Biochemist: The target is a CdiI immunity protein domain-containing protein: MPVQKYKKYYTLMFDQNKELFDHFAKIHHGYQADPSAWSDQFHQVGQDIKDVMRDWERRLCSGTERGHYAQYSSKLAEKFWLEIKQEFPLIDEVGLIKKQLAHSRLLKK

The starting antibody Fv is: VH: QVQLQQSGPGLVKPSGTLSLTCAVSGASISDGIPLSWVRQSPGRGLEWIGGISRFGFTYYSPSLKSRVTMSVDQPKNQFSLHLTSVTAADTAVYYCARRGVSDDYWGQGTLVTVSS VL: DIQLTQSPSSLSVSVGDRVTITCRASQAIEKLLAWYQQKPGKAPKLLLYAADDLESGVPSRFSGSGSGTDFTLTISSLQPEDFATYYCQHSTPKWFFGGGTKVEIK

Predicted starting complex, target first:
């Protein structure tokens, strides 16, 4: 069933990338409590994490993007990212640096 | 075949410590499935107490954070709840739970009464 | 932190009725919402996750909908075994429960 496929891929992604996800989980936890202290690691390691997540999303959707299966592919990807966001609710912040700090440093003369 | 079996005293004196243990059979508690404690006052709704994430981080309800600790005993395949300085307001049925991506397992519940 | 507001708090219905229960989140949570059923003296049981996915073994008369802040649990034709209290739940390491909806059979 397509529903079971996204859960299987989600679990396999963590299992096959355990050290990387364990590392990011620590960073994500720290970032939730103190964004300024963890920002550099969050955005740097987070980019590697998002690359892995996108690769597994592509694997999940492989073979379902044609003909009658196009809507299954969109639904699979949606559920896959929802499972991710239960563990990593701030994942969409990866790559977004707060303007306020950057603004105070960008006064060129 | 995963089962959660709760144990611990059902009566606790005011200002004492409520202590409960959840024994897991049919799966390892180190397999990455999140663990939680939930309580329900008589005739009331469900209240999350705290939990342990897939990656081993402990989270507590803000209202209980100062009085609650959770621990894991990996060799015994058990996890525990400790709530200090209890009052009558802590009288409730307490549940342990194990919920991951595709799993939902709950203990049988333990009524804990706080009374002199 | 997230607040989940369920309505109604209780309802009395007949076997065969269509039942609708709503849950409103204090901020957008996409589809990260679950529904639990609890019968007296029993632990809660997961019915739906991700707003609209049925848990294994749950009858097809249960369905869910919604995204963002407004969510609905529907029982298309109430059966005697559906007498229970229903809770919505949101989880991002921390858990948040709605206040519950008690469904009583007339």
């Amino acid at each position: 069933m397509p529903v079971q496929k996204y859960k299987k891929y989600y679990t396999l992604m963590f299992d096959q990338n355990k050290e990387l996800f364990d590392h990011f989980a620590k960073i994500h936890h720290g970032y939730q409590a103190d964004p300024s202290a963890w920002s550099d690691q969050f955005h740097q390691v987070g980019q590697d994490i998002k690359d892995v997540m996108r690769d597994w999303e592509r694997r999940l959707c492989s073979g379902t993007e044609r003909g009658h299966y196009a809507q299954y592919s969109s639904k699979l990807a949606e559920k896959f990212w929802l499972e991710i966001k239960q563990e990593f609710p701030l994942i969409d912040e990866v790559g977004l640096i707060k303007k306020q700090l950057a603004h105070s440093r960008l006064l060129k003369k | 075949q995963v089962q959660l079996q709760q144990s611990g005293p059902g009566l606790v004196k005011p200002s004492g410590t409520l202590s409960l243990t959840c024994a897991v059979s049919g799966a390892s508690i180190s397999d990455g499935i999140p663990l939680s404690w939930v309580r329900q006052s008589p005739g009331r709704g469900l209240e999350w107490i705290g939990g342990i994430s897939r990656f081993g981080f402990t989270y507590y309800s803000p209202s209980l954070k100062s009085r609650v600790t959770m621990s894991v005993d990996q060799p015994k395949n058990q996890f525990s709840l400790h709530l200090t300085s209890v009052t009558a307001a802590d009288t409730a049925v307490y549940y342990c739970a194990r919920r991951g991506v595709s799993d939902d397992y709950w203990g049988q519940g333990t009524l804990v009464t706080v009374s002199s | 932190d997230i607040q989940l507001t369920q309505s109604p708090s209780s309802l009395s219905v007949s076997v065969g009725d269509r039942v609708t229960i709503t849950c409103r989140a204090s901020q957008a949570i996409e589809k990260l919402l679950a529904w639990y059923q609890q019968k007296p003296g029993k632990a809660p049981k997961l019915l739906l996750y991700a707003a609209d996915d049925l848990e294994s073994g749950v009858p097809s008369r249960f369905s869910g909908s919604g995204s963002g802040t407004d969510f609905t649990l529907t029982i298309s034709s109430l059966q005697p075994e559906d007498f229970a209290t229903y809770y919505c739940q949101h989880s991002t390491p921390k858990w948040f429960f709605g206040g519950g909806t008690k469904v009583e059979i007339k």

Where do they meet?

Structural biologist: On a mostly helical surface. VH covers a hydrophobic patch around target Phe14, Ala25 and Phe88, while VL faces the charged stretch from Glu78 to Lys85. Every structure and outcome here is a computed prediction, not an assay result. Numbering is sequential along each chain; antibody residues carry VH or VL, and unlabelled ones are the target's.

Biochemist: What do VL D52N and D53Q do in CDR-L2?

Structural biologist: Predicted binding is essentially unchanged, so the starting design remains the parent. Both aspartates form salt bridges with Lys79, which the neutral amides give up. Those bridges appear dispensable here.

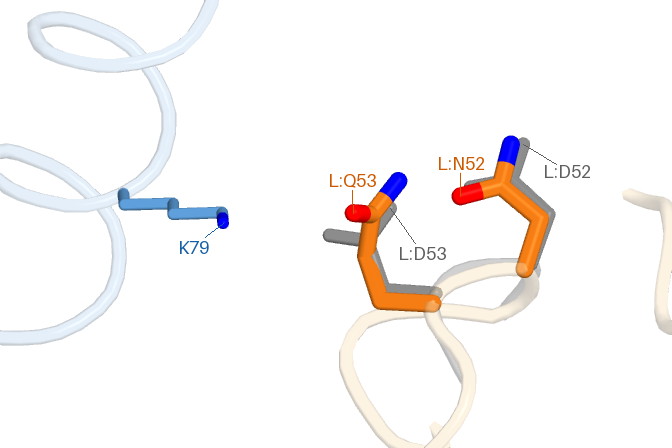
VL D52N and D53Q near Lys79, with old side chains gray, new ones orange and target residues blue. These views use one predicted model apiece and draw its polar contacts as dashes; a bond that most other predictions lack is treated as absent in the text.

Biochemist: And VH F55M in CDR-H2, with framework VL Y49F?

Structural biologist: The variant performs about equally in silico and is not kept. VH Phe55 rests in the hydrophobic patch, and VL Tyr49 hydrogen-bonds to Lys7. Their replacements meet Leu20 and Asp48, and Tyr9 and Arg59, respectively. The pose differs, so this hardly shows that methionine suits the original patch.

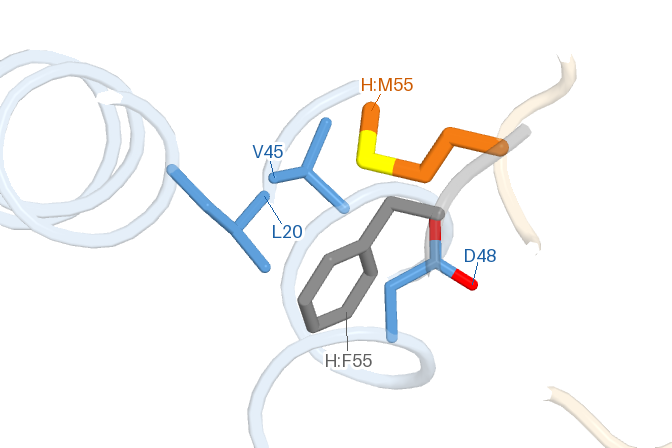
VH F55M with Leu20, Val45 and Asp48.

Biochemist: What about VH V101Y in CDR-H3 and VL K31Y in CDR-L1?

Structural biologist: Predicted binding is far weaker. No reliable pose emerges. In the parent, VH Val101 lies against Glu83 and VL Lys31 pairs with Glu78, so added bulk or lost charge could be responsible.

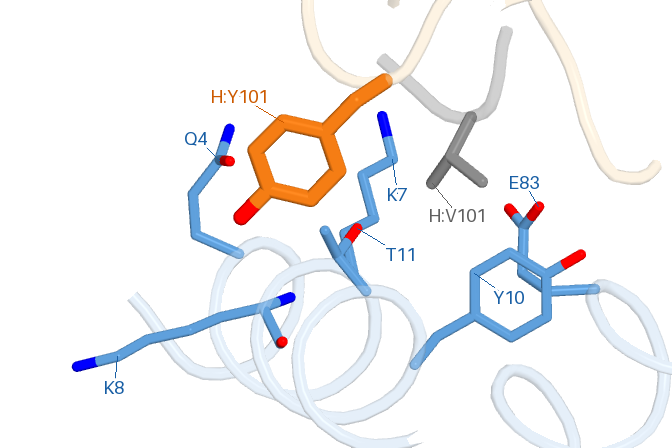
VH V101Y, overlaid on the parent's pose, near Lys7, Tyr10 and Glu83.

Biochemist: How do VL L32Q in CDR-L1 and S91N in CDR-L3 fare?

Structural biologist: They are predicted to stabilize the complex, and this becomes the parent. VL Gln32 keeps the leucine's contact with Leu82 but not Lys85, while VL Asn91, like the serine, only grazes Gln86. Backbone-mediated hydrogen bonds appear from VH Arg99 and VH Val101 to Gln86, and VL Asp53 pairs with Lys75, so the benefit may be indirect.

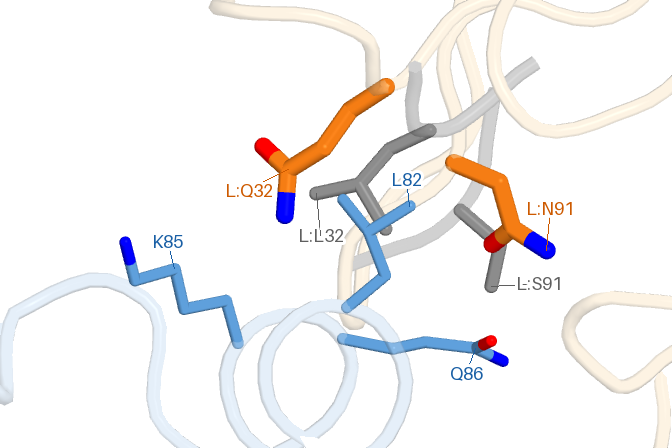
VL L32Q and S91N with Leu82, Lys85 and Gln86.

Biochemist: What happens with VH Y59L in CDR-H2 and VL Y49L?

Structural biologist: The variant underperforms badly in silico. Its placement is uncertain. VH Tyr59 hydrogen-bonds to His29 and Gln32, which leucine's side chain cannot do, and VL Tyr49 leans on Lys79. Either loss could matter.

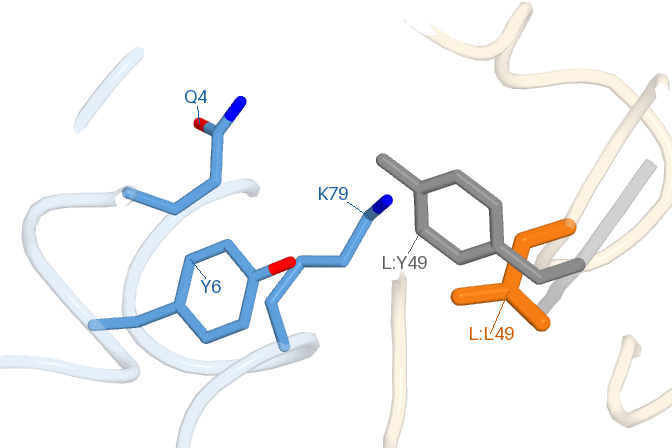
VL Y49L near Gln4, Tyr6 and Lys79.

Biochemist: And VH F55L with VL K31R?

Structural biologist: It is predicted to bind much more weakly. VL Arg31 preserves the Glu78 salt bridge, but VH Leu55 no longer reaches Phe21 or Ala25, and the VH Arg99 bond to Gln86 disappears. Thinner coverage of the patch is a plausible cause.

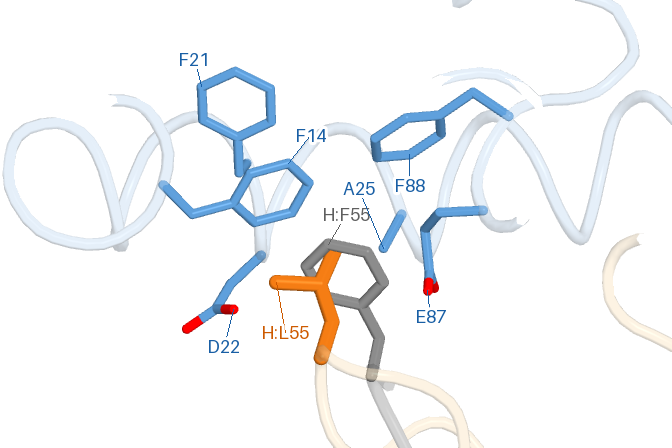
VH F55L amid Phe14, Phe21, Ala25 and Phe88.

Biochemist: What of VL D53E with VL P93Y in CDR-L3?

Structural biologist: Predicted binding stays about level, and the parent stands. VL Glu53 keeps the bridges to Lys75 and Lys79 but approaches the like-charged Glu78. VL Tyr93 retains the proline's Pro89 contact, adding Gln32 and a backbone bond to Gln86. Losses in CDR-H2 may offset that.

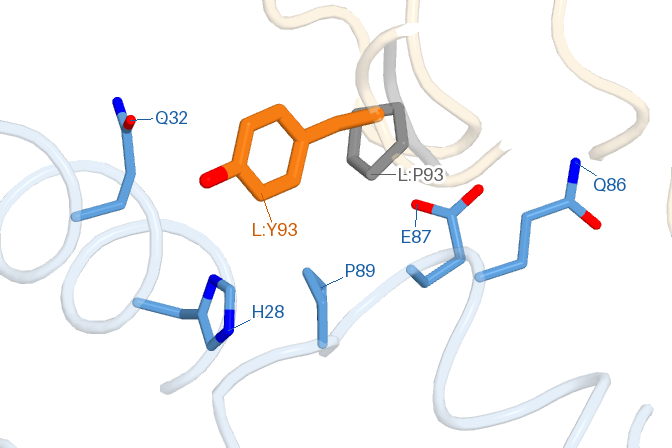
VL P93Y with Gln32, Gln86 and Pro89.

Biochemist: Suppose VH S102R in CDR-H3 accompanies VL Y49L?

Structural biologist: The pair is predicted to destabilize the complex. VH Ser102 hydrogen-bonds to Tyr6 and Lys7, whereas the long arginine lies against Val3. VL Leu49 leaves Lys79 and just brushes Lys7, and the pose shifts.

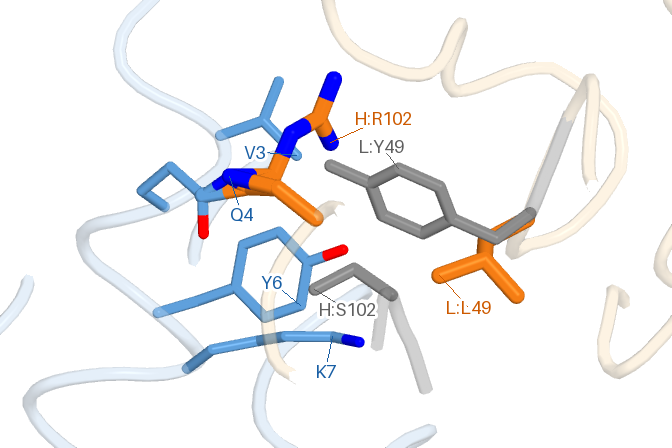
VH S102R and VL Y49L near Val3, Tyr6 and Lys7.

Biochemist: How about VH F55D and Y59F?

Structural biologist: Predicted binding is much weaker. No dependable pose results. Aspartate would put a charge in the hydrophobic patch, near Glu87, and phenylalanine lacks the hydroxyl that VH Tyr59 offers His29 and Gln32.

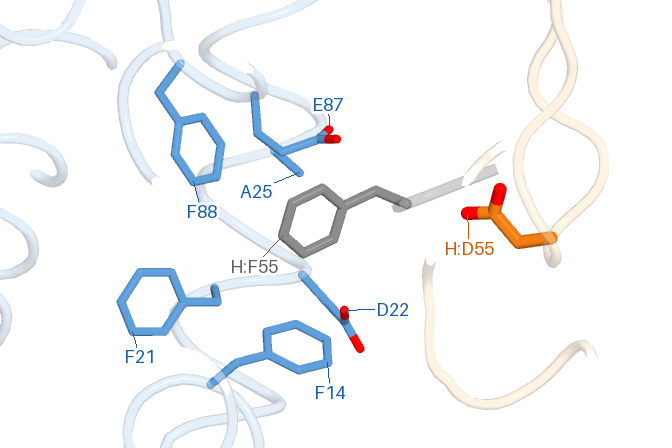
VH F55D, overlaid on the parent's pose, near Phe14, Glu87 and Phe88.

Biochemist: And VH L35W in CDR-H1 with VH V101L?

Structural biologist: This variant outperforms in silico and becomes the parent. VH Leu101 keeps the valine's contacts with Leu82 and Glu83, extends to Tyr6 and Lys79, and trades a backbone bond to Gln86 for one to Glu83. It probably fills the space better. VH position 35 has no lasting target contact either way, though tryptophan could help indirectly.

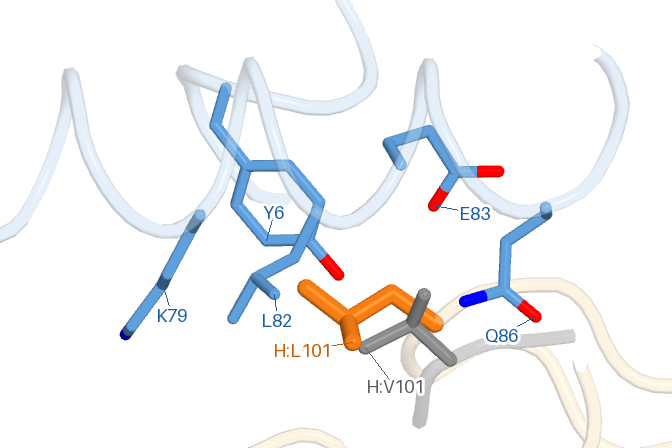
VH V101L among Tyr6, Lys79, Leu82 and Glu83.

Biochemist: What comes of VH I33F in CDR-H1 and VL P93N?

Structural biologist: The variant is predicted to bind more tightly, making it the new parent. VH Phe33 rests on Glu83, where isoleucine meets Gln86. The proline only skims Gln86 and Pro89, but VL Asn93 sits against Pro89, hydrogen-bonds to Gln32 and pairs backbones with Gln86. Unlike proline, it has a backbone NH to donate, though either mutation may contribute.

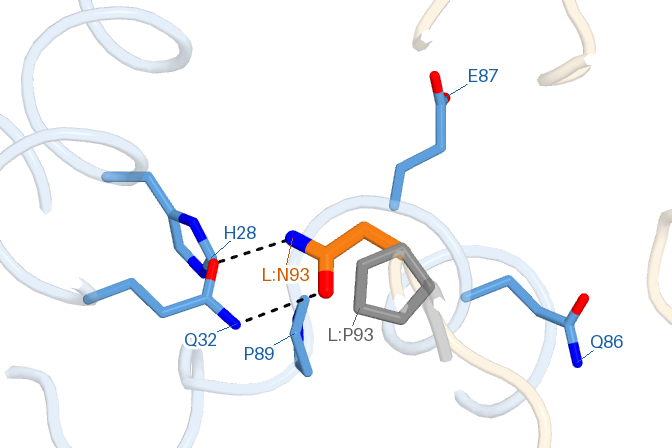
VL P93N with Gln32, Gln86 and Pro89.

Biochemist: What about VH S53D in CDR-H2 with VL Q32L?

Structural biologist: Predicted binding holds roughly steady, so neither is kept. VH position 53 stays off the target. The restored VL Leu32 adds Leu82 and Gln86 to the glutamine's Lys85 contact, while VH Ser102 loses its bond to Tyr6. Glutamine seems not to be essential here.

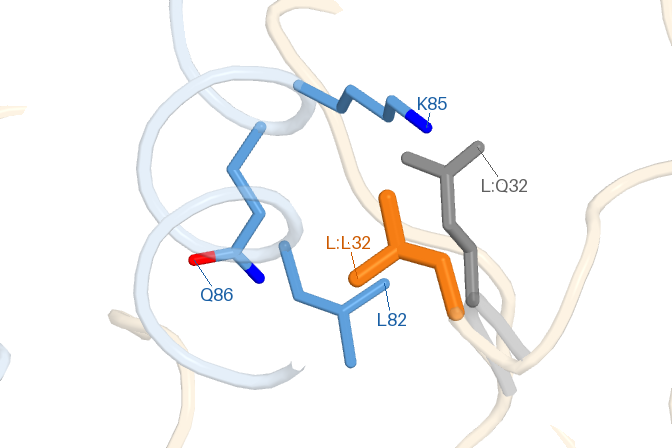
VL Q32L with Leu82, Lys85 and Gln86.

Biochemist: And VH S102T with VL T92I in CDR-L3?

Structural biologist: They are predicted to destabilize the complex greatly. VH Thr102 loses the serine's bond to Tyr6. VL Ile92 touches Gln86 as well as Pro89, but VL Asn91 loses its backbone bond to Gln86, and salt bridges to Glu87 and Lys75 vanish. The added bulk may unsettle the loops.

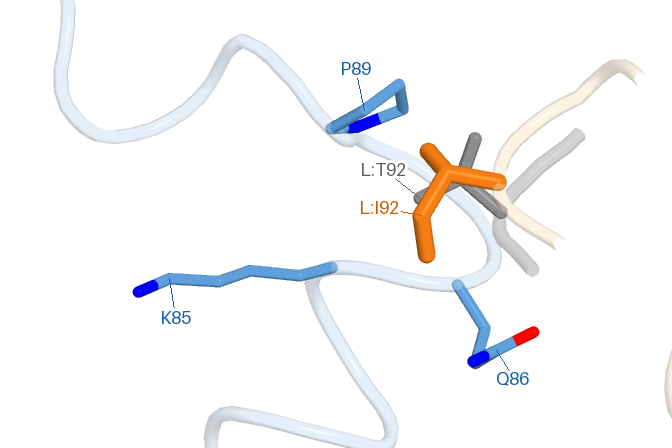
VL T92I near Lys85, Gln86 and Pro89.

Biochemist: How do VH F55R and VL T92K do?

Structural biologist: Far weaker binding is predicted. The complex has no convincing arrangement. Long, charged side chains replace the ring on the patch and the threonine against Pro89, probably suiting those nonpolar surfaces poorly.

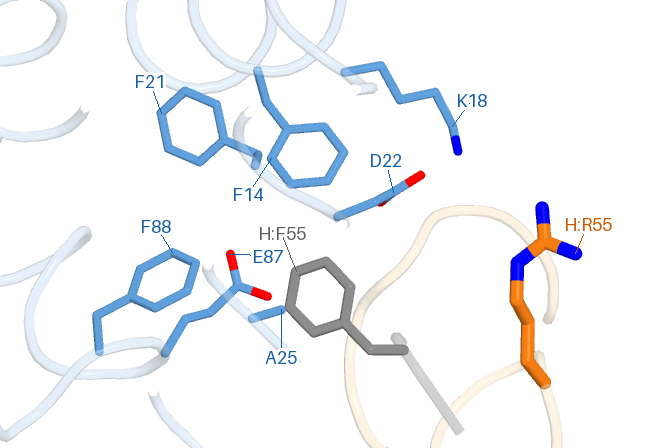
VH F55R, overlaid on the parent's pose, near Phe14, Asp22 and Phe88.

Biochemist: What about VH F55L with VH L101Y?

Structural biologist: It underperforms heavily in silico. The pose is again unresolved. Leucine may underfill the patch, and tyrosine may crowd the space by Leu82 and Glu83. Both appear in earlier weak variants, but never alone.

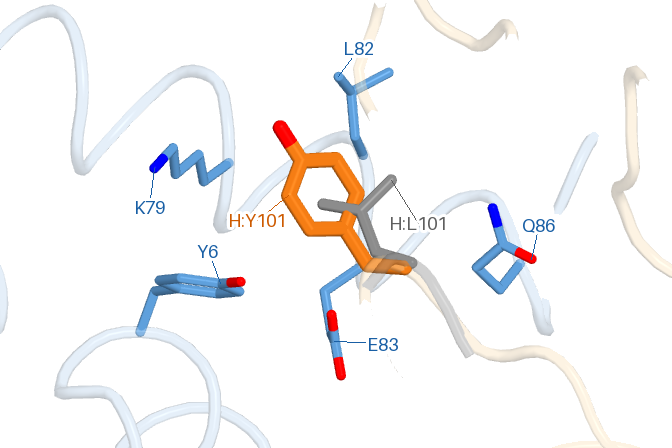
VH L101Y near Tyr6, Leu82 and Glu83.

Biochemist: And VH R54N with F55T, both in CDR-H2?

Structural biologist: This is predicted to bind far more weakly. No trustworthy pose appears. VH Arg54 lies on Phe14 and pairs with Glu87; asparagine lacks its reach and charge, and threonine offers little of the ring's surface.

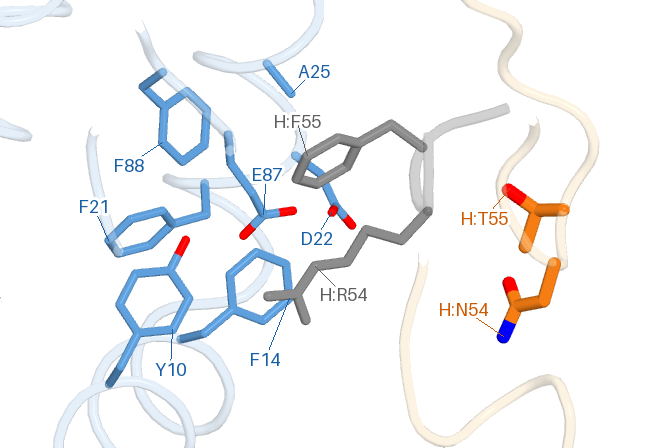
VH R54N and F55T, overlaid on the parent's pose, near Phe14, Glu87 and Phe88.

Biochemist: Which design is best overall?

Structural biologist: The one carrying VH I33F, L35W and V101L with VL L32Q, S91N and P93N. Its predicted binding is far stronger than the starting design's, and its interface is modelled with confidence: VH: QVQLQQSGPGLVKPSGTLSLTCAVSGASISDGFPWSWVRQSPGRGLEWIGGISRFGFTYYSPSLKSRVTMSVDQPKNQFSLHLTSVTAADTAVYYCARRGLSDDYWGQGTLVTVSS VL: DIQLTQSPSSLSVSVGDRVTITCRASQAIEKQLAWYQQKPGKAPKLLLYAADDLESGVPSRFSGSGSGTDFTLTISSLQPEDFATYYCQHNTNKWFFGGGTKVEIK

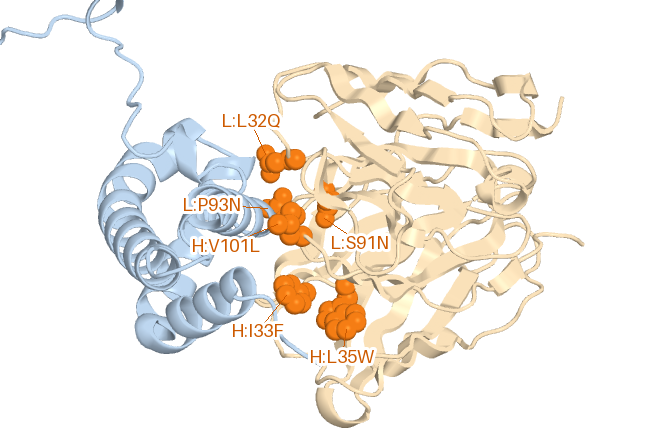
The final complex, with the target pale blue, the antibody pale orange and mutated side chains as orange spheres.

Biochemist: So what does this target want?

Structural biologist: The predictions favor aromatics in CDR-H2: VH Phe55 on the hydrophobic patch, and VH Phe57 and VH Tyr59 by His29, with VH Arg54 reaching Glu87. They favor VH Leu101 and VH Phe33 against Glu83, and a small VH Ser102 bonding to Tyr6. In CDR-L3, they favor VL Asn91 and VL Asn93 bonding to Gln86, with VL Thr92 on Pro89. VL Lys31 complements Glu78, while the CDR-L2 acids look more negotiable.

They disfavor small or charged residues at VH 55, tyrosine at VH 101, larger side chains at VH 102 or VL 92, leucine at VL 49 and replacing VH Tyr59. Because the mutations come in pairs, each preference remains an inference.